# Editing a helical minibinder against a viral histone-like protein

The starting design is a 63-residue minibinder with two helices joined by a loop. Both helices lie against the target, a viral histone-like protein from Thermodesulfobacteriota, whose sequence here may represent a single domain. All structures and binding outcomes below are computed, not measured.

Target sequence: MTKPQMVSLISEKAEISKKAAAAVLDTLVNAIHGSLKEKGGKFRISSLGTFKVIEVNARRGVNPRTGKDMTIPAMRLPRFYPAKALKESVKGKK

Starting design: MSRETMLLLLSIFKNTYIEIAEEQLEEFAKREGMSDDILDRVRDYFQEIIDEMSELEEELENQ

Backbone model:
Amino acid sequence: MTKPQMVSLISEKAEISKKAAAAVLDTLVNAIHGSLKEKGGKFRISSLGTFKVIEVNARRGVNPRTGKDMTIPAMRLPRFYPAKALKESVKGKK
Amino acid sequence: MSRETMLLLLSIFKNTYIEIAEEQLEEFAKREGMSDDILDRVRDYFQEIIDEMSELEEELENQ
């Protein structure tokens, strides 16, 4: 689904202008971005799922092309966890 | 929540995740010790999650 299609659907369902629908979409997107940058980064909609930032530890490795030692730094990686309700909906339940 | 609303929100989440993943890759590429091999592994990680979200979208559309 494209951004214009999202805006049109929000506009239709909420009976608001496309301008107002675009502002709603931008607000939601910015809220997700902001929540994931915070300490304990997480954003949840209960019937849909959760964005959560996981921490991956630093580790040592070997560059397979050069054979030289390298350090793989610690990283924060965003992940999506689908809710049970979403998983059930895709299996043909309501 | 209706199937149509779930699909809308999931599409918003997937597109937002793609944007976050792109920004994260740009930031990681600037860090010392981020070889092309590490960046490729991170790209694969993000792509796997995007693919999972796309599969859920497809399943909702087919109902």

In the binder's first helix, Leu9, Ile12 and Phe13 meet a hydrophobic target surface that includes Leu25, Leu28, Leu48 and Phe51. The loop rests on target Pro73 and Met75. The second helix runs past target Leu77 and Pro78 and ends beside target Leu86 and Val90. Each candidate is compared with the reference, the best design so far, which is initially this one.

## p.Ile20Leu

After p.Ile20Leu, the binder likely binds as before. In the first helix, Ile20 sits against target His33 and Pro78, whereas leucine keeps only His33. Binder Gln63 also loses its hydrogen bond to the backbone of target Ser89. Moving the side chain's branch point seems to cost little here, and the reference stays.

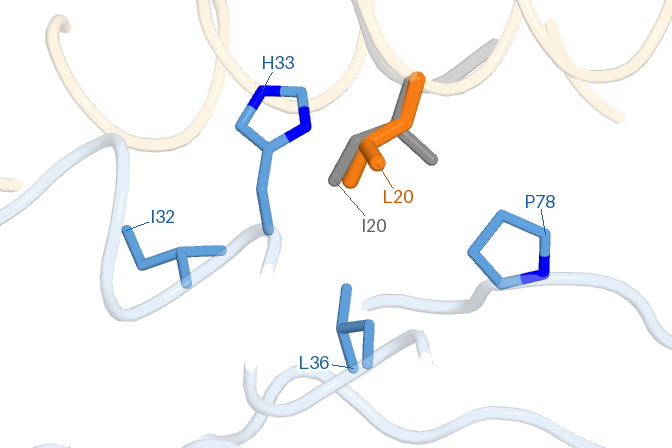
Close-up of p.Ile20Leu, with the old side chain in gray, the new one in orange, and target Ile32, His33, Leu36 and Pro78 in blue. Dashes in these pictures mark polar contacts in a single prediction; the text follows the consensus of the predictions, so the two can differ.

## p.Glu59Trp

Owing to p.Glu59Trp, the complex is predicted to weaken. Near the end of the second helix, Glu59 touches target Val90, and tryptophan extends this to Leu86 and Ser89. Contacts shift elsewhere too: binder Glu19 gains a hydrogen bond to target His33, while binder Phe46 leaves target Leu77. The bulky ring may gain local packing at the expense of the overall fit. The edit is dropped.

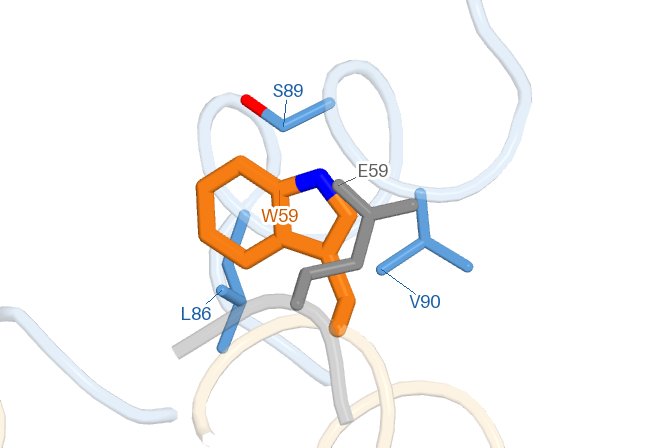
The p.Glu59Trp site with target Leu86, Ser89 and Val90.

## p.Gln24Asn

In the computational screen, p.Gln24Asn is predicted to strengthen binding. Gln24, in the first helix, only grazes target Arg76 and Pro78. Asparagine, one methylene shorter, settles against that proline, and binder Glu19 gains a hydrogen bond to target His33. The shorter amide plausibly fits better; the hydrogen bond alone guarantees nothing, since it also accompanies p.Glu59Trp. This candidate becomes the reference.

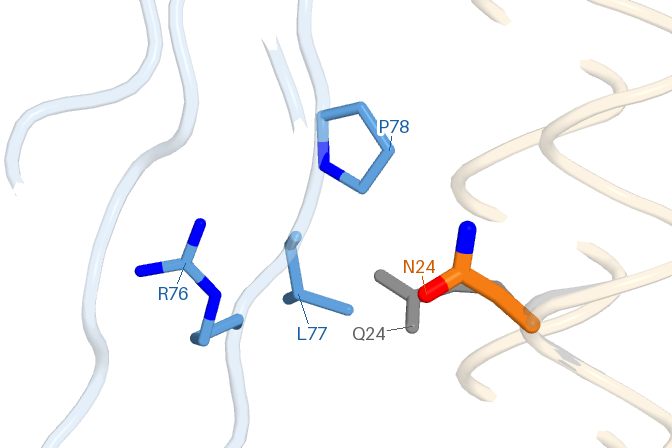
The p.Gln24Asn site with target Arg76, Leu77 and Pro78.

## p.Leu56Met

The predicted binding change for p.Leu56Met is an increase. Leu56, in the second helix, contacts target Pro82 and Val90. Methionine keeps both and also reaches target Leu86. Its longer, unbranched side chain probably fills this nonpolar patch more completely. The edit joins p.Gln24Asn in the reference.

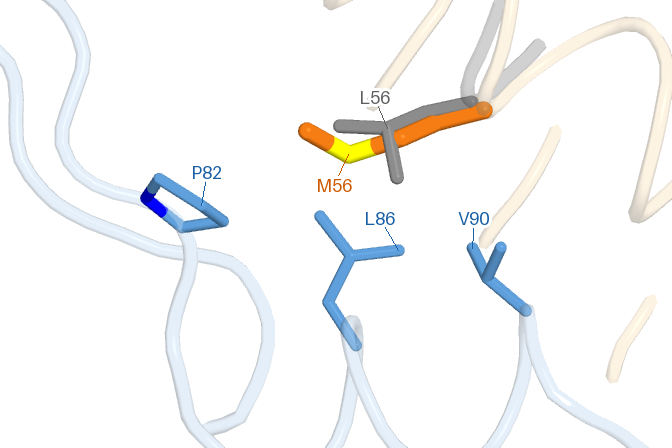
Close-up of p.Leu56Met beside target Pro82, Leu86 and Val90.

## p.Ile12Met

After p.Ile12Met, the binder is expected to bind more loosely. Ile12 lies against target Met6, Leu25 and Leu28, and methionine trades the Met6 contact for target Val29. Among other shifts, binder Leu7 and Leu8 pick up target Met1, while binder Asn15 loses its hold on target Met1 and Met6. A longer chain may unsettle the seating of the first helix. Ile12 stays.

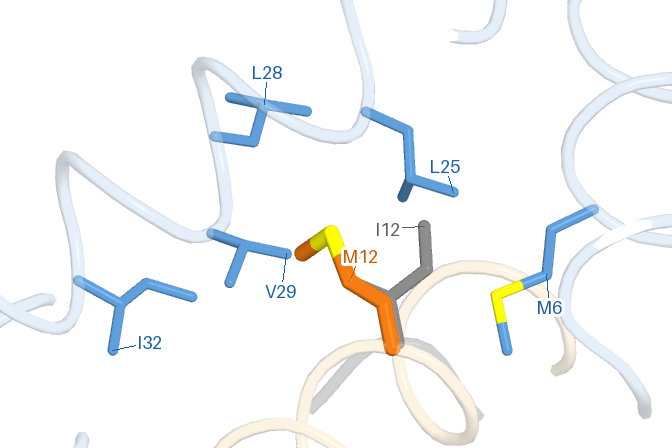
Close-up of p.Ile12Met among target Met6, Leu25, Leu28, Val29 and Ile32.

## p.Met34Phe

With p.Met34Phe, the modelled complex holds about as well as before. Either side chain at this loop position covers target Pro73 and Met75. Binder Leu9 and Phe46 gain contacts with target Ile45 and Leu77, respectively, while binder Arg31 loses its hydrogen bond to the backbone of target Ala74. The patch appears to accept a flexible or an aromatic nonpolar group. The reference keeps Met34.

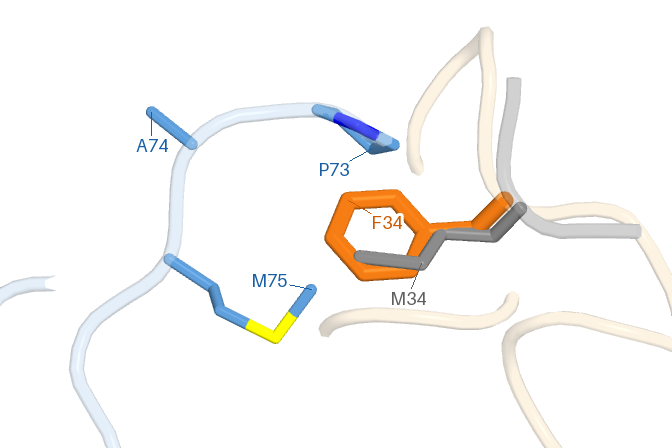
The p.Met34Phe site with target Pro73, Ala74 and Met75.

## p.Phe46Tyr

The screen predicts that p.Phe46Tyr weakens binding. Both rings reach target Pro78 from the second helix. With tyrosine, however, binder Ile20 and Asn24 leave that proline and binder Tyr17 leaves target Arg79, although binder Leu9 gains target Ile45. The added hydroxyl may crowd the place where the two binder helices converge on the target. The edit is set aside.

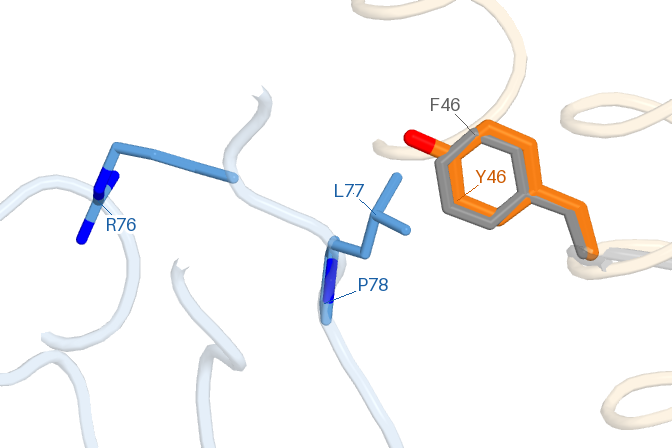
Close-up of p.Phe46Tyr beside target Arg76, Leu77 and Pro78.

## p.Gly33Glu

For p.Gly33Glu, the computed change in binding is essentially none. Gly33, in the loop, hardly reaches target Thr71 and Pro73, while glutamate leans on the proline. Its charge finds no salt-bridge partner, which may be why the extra contact brings no clear benefit. Gly33 remains in the reference.

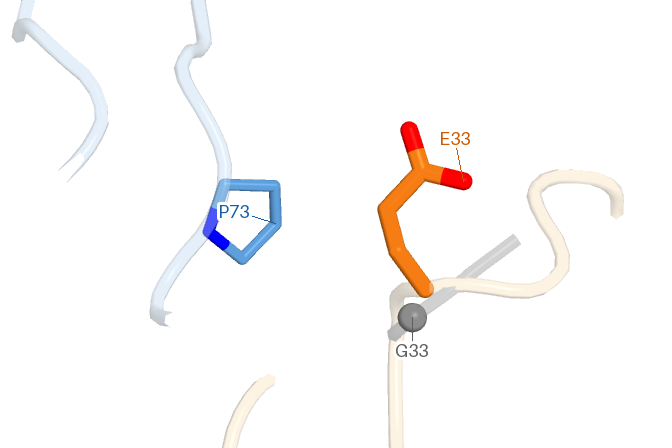
The p.Gly33Glu site with target Pro73.

## p.Arg41Tyr

After p.Arg41Tyr, the binder is expected to bind much as before. Arg41, early in the second helix, places a positive charge near target Arg59. Tyrosine instead hydrogen-bonds to that arginine and contacts target Pro64, Met70 and Ile72. Nearby, though, binder Asp37 loses its salt bridge to target Arg65, and binder Arg43 approaches that same positive residue. Relief of one repulsion may be offset by another. The edit is not carried forward.

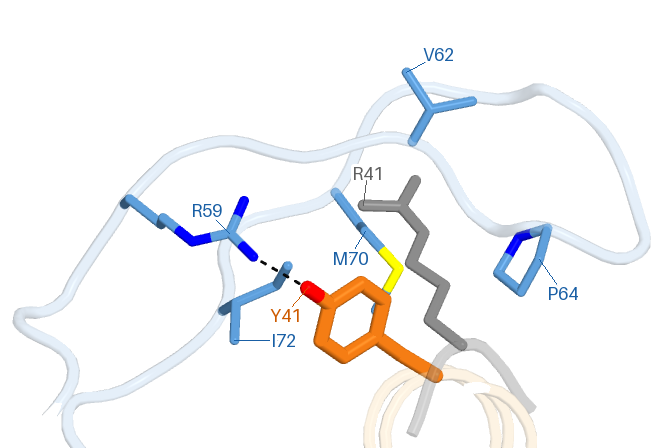
Close-up of p.Arg41Tyr among target Arg59, Val62, Pro64, Met70 and Ile72.

## p.Asn15Ser

With p.Asn15Ser, the complex is predicted to stay about as stable. Asn15, in the first helix, hydrogen-bonds to the backbone of target Met1 and rests on target Met6. The shorter serine loses the bond and only brushes the latter residue, suggesting that these contacts contribute little. The reference is unchanged.

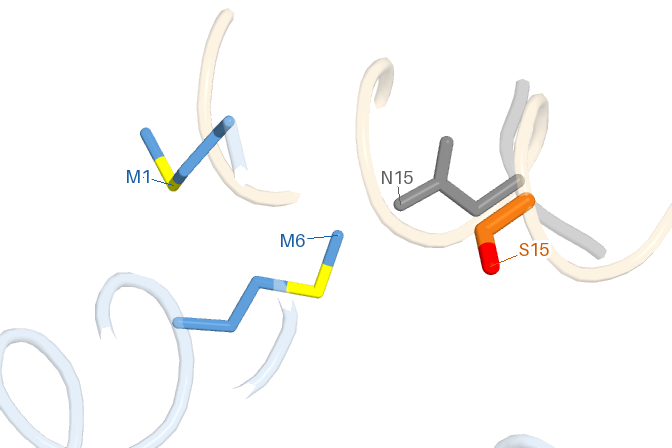
The p.Asn15Ser site with target Met1 and Met6.

## p.Tyr45Phe

In the screen, p.Tyr45Phe is predicted to leave binding about the same. Tyr45, in the second helix, lies on target Leu77 and hydrogen-bonds to the backbone of target Pro78. Phenylalanine gives up the bond but contacts target Ile54 and Arg79 as well as Leu77. Broader ring packing may compensate for the missing hydroxyl. Tyr45 is retained.

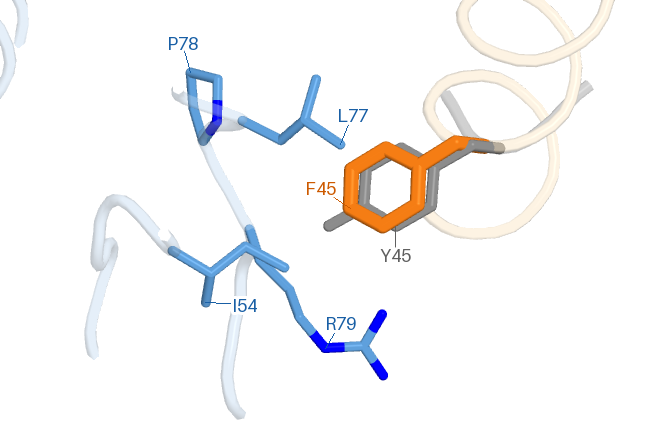
Close-up of p.Tyr45Phe beside target Ile54, Leu77, Pro78 and Arg79.

## p.Leu9Ile

The predicted binding change for p.Leu9Ile is a decrease. Both isomers touch target Leu48 from the first helix. Elsewhere, binder Phe13 leaves target Phe43, binder Met53 leaves target Phe51, and binder Asp37 loses its salt bridge to target Arg65. Each loss also occurs in neutral candidates, so the contacts do not clearly explain the result. Isoleucine's branching next to the backbone may suit this helical site less well. Leu9 stays.

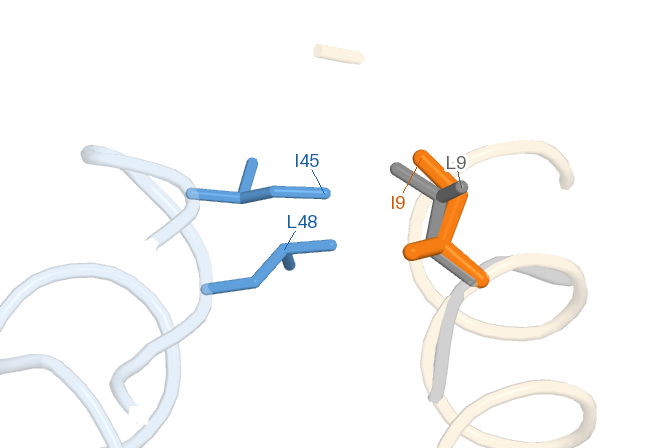
The p.Leu9Ile site with target Ile45 and Leu48.

## p.Glu59Asp

After p.Glu59Asp, predicted binding is much as before. Aspartate preserves both the negative charge and the contact with target Val90. Set beside the tryptophan result, this suggests that the position tolerates shortening more readily than a large aromatic group. The reference keeps Glu59.

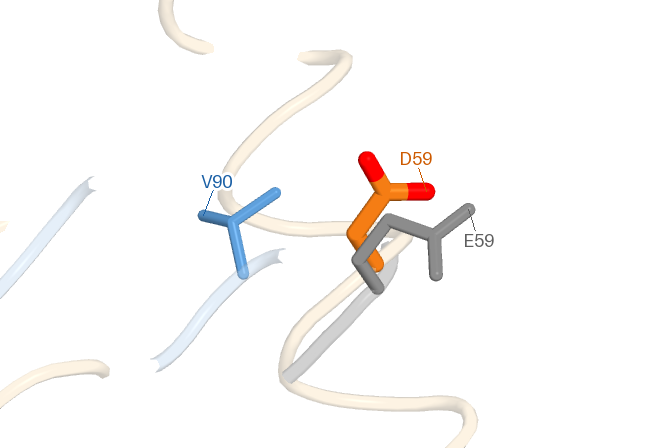
Close-up of p.Glu59Asp beside target Val90.

## p.Phe13Val

With p.Phe13Val, the modelled complex remains about as strong. Phe13 spans target Ile32, Phe43, Ile45, Leu48, Phe51 and Phe80, of which valine retains Leu48, Phe51 and Phe80. The contacts do not explain why so much lost packing costs so little, though the retained part may be what matters most. The edit is not adopted.

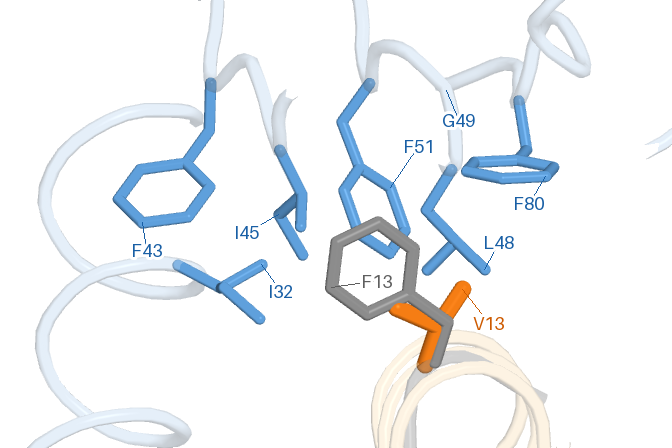
The p.Phe13Val site with target Ile32, Phe43, Ile45, Leu48, Phe51 and Phe80.

## p.Phe13Leu

The screen predicts little change in binding from p.Phe13Leu. Leucine gives up the ring's contacts with target Ile32 and Phe43 but keeps Ile45, Leu48, Phe51 and Phe80. Neighbouring binder Ile12 also loses target Leu28. As with valine, a smaller hydrophobic side chain seems sufficient without offering an advantage. Phe13 remains.

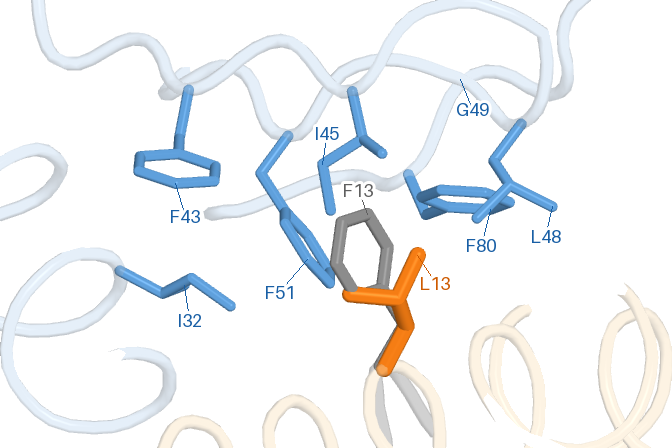
Close-up of p.Phe13Leu among target Ile32, Phe43, Ile45, Leu48, Phe51 and Phe80.

## p.Ile12Phe

For p.Ile12Phe, the computed change in binding is a decrease. Phenylalanine keeps isoleucine's contacts with target Met6, Leu25 and Leu28 and adds Val29 and Ile32. Along the same helix, binder Asn15 leaves target Met6, and the hydrogen bond to target His33 passes from binder Glu19 to Glu23. As with methionine, reaching farther may displace the helix despite the new contacts. The reference stands.

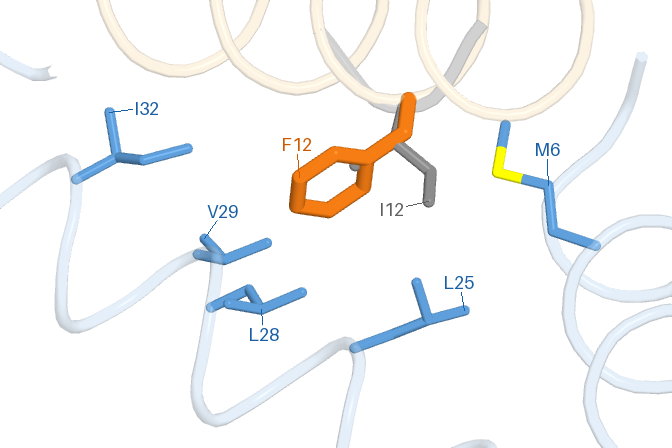
The p.Ile12Phe site with target Met6, Leu25, Leu28, Val29 and Ile32.

## The design with p.Gln24Asn/p.Leu56Met

The best design overall carries p.Gln24Asn/p.Leu56Met. It is predicted to bind better than the starting design, and its interface is modelled with confidence.

Final design: MSRETMLLLLSIFKNTYIEIAEENLEEFAKREGMSDDILDRVRDYFQEIIDEMSEMEEELENQ

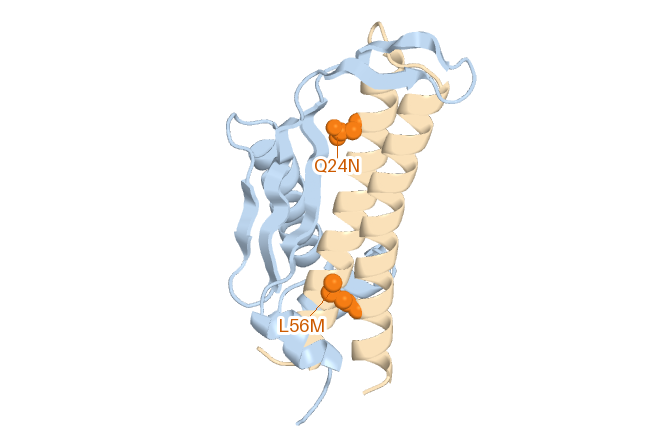
The whole final complex, with the target in pale blue, the binder in pale orange, and the p.Gln24Asn/p.Leu56Met side chains as orange spheres.

## What this target wants from a binder

The predictions favor an extended hydrophobic interface in which fit matters more than added bulk. In the binder's first helix, they prefer leucine at position 9 against target Leu48, and compact isoleucine at 12 against target Met6, Leu25 and Leu28. Binder position 13 accepts nonpolar side chains of several sizes.

Around target Pro78, the preferred binder residues are a short asparagine at 24 and a phenylalanine at 46. At binder position 56, methionine is favored, apparently because it reaches target Leu86 as well as Pro82 and Val90. Binder positions 15, 20, 33, 34, 41 and 45 tolerate the alternatives tried, and 59 takes either acidic residue.

The predictions argue against isoleucine at binder position 9, longer or bulkier side chains at 12, a ring hydroxyl at 46 and tryptophan at 59. Each still touches the target, yet comes with contacts lost elsewhere, so an edit is best judged by how the whole binder sits.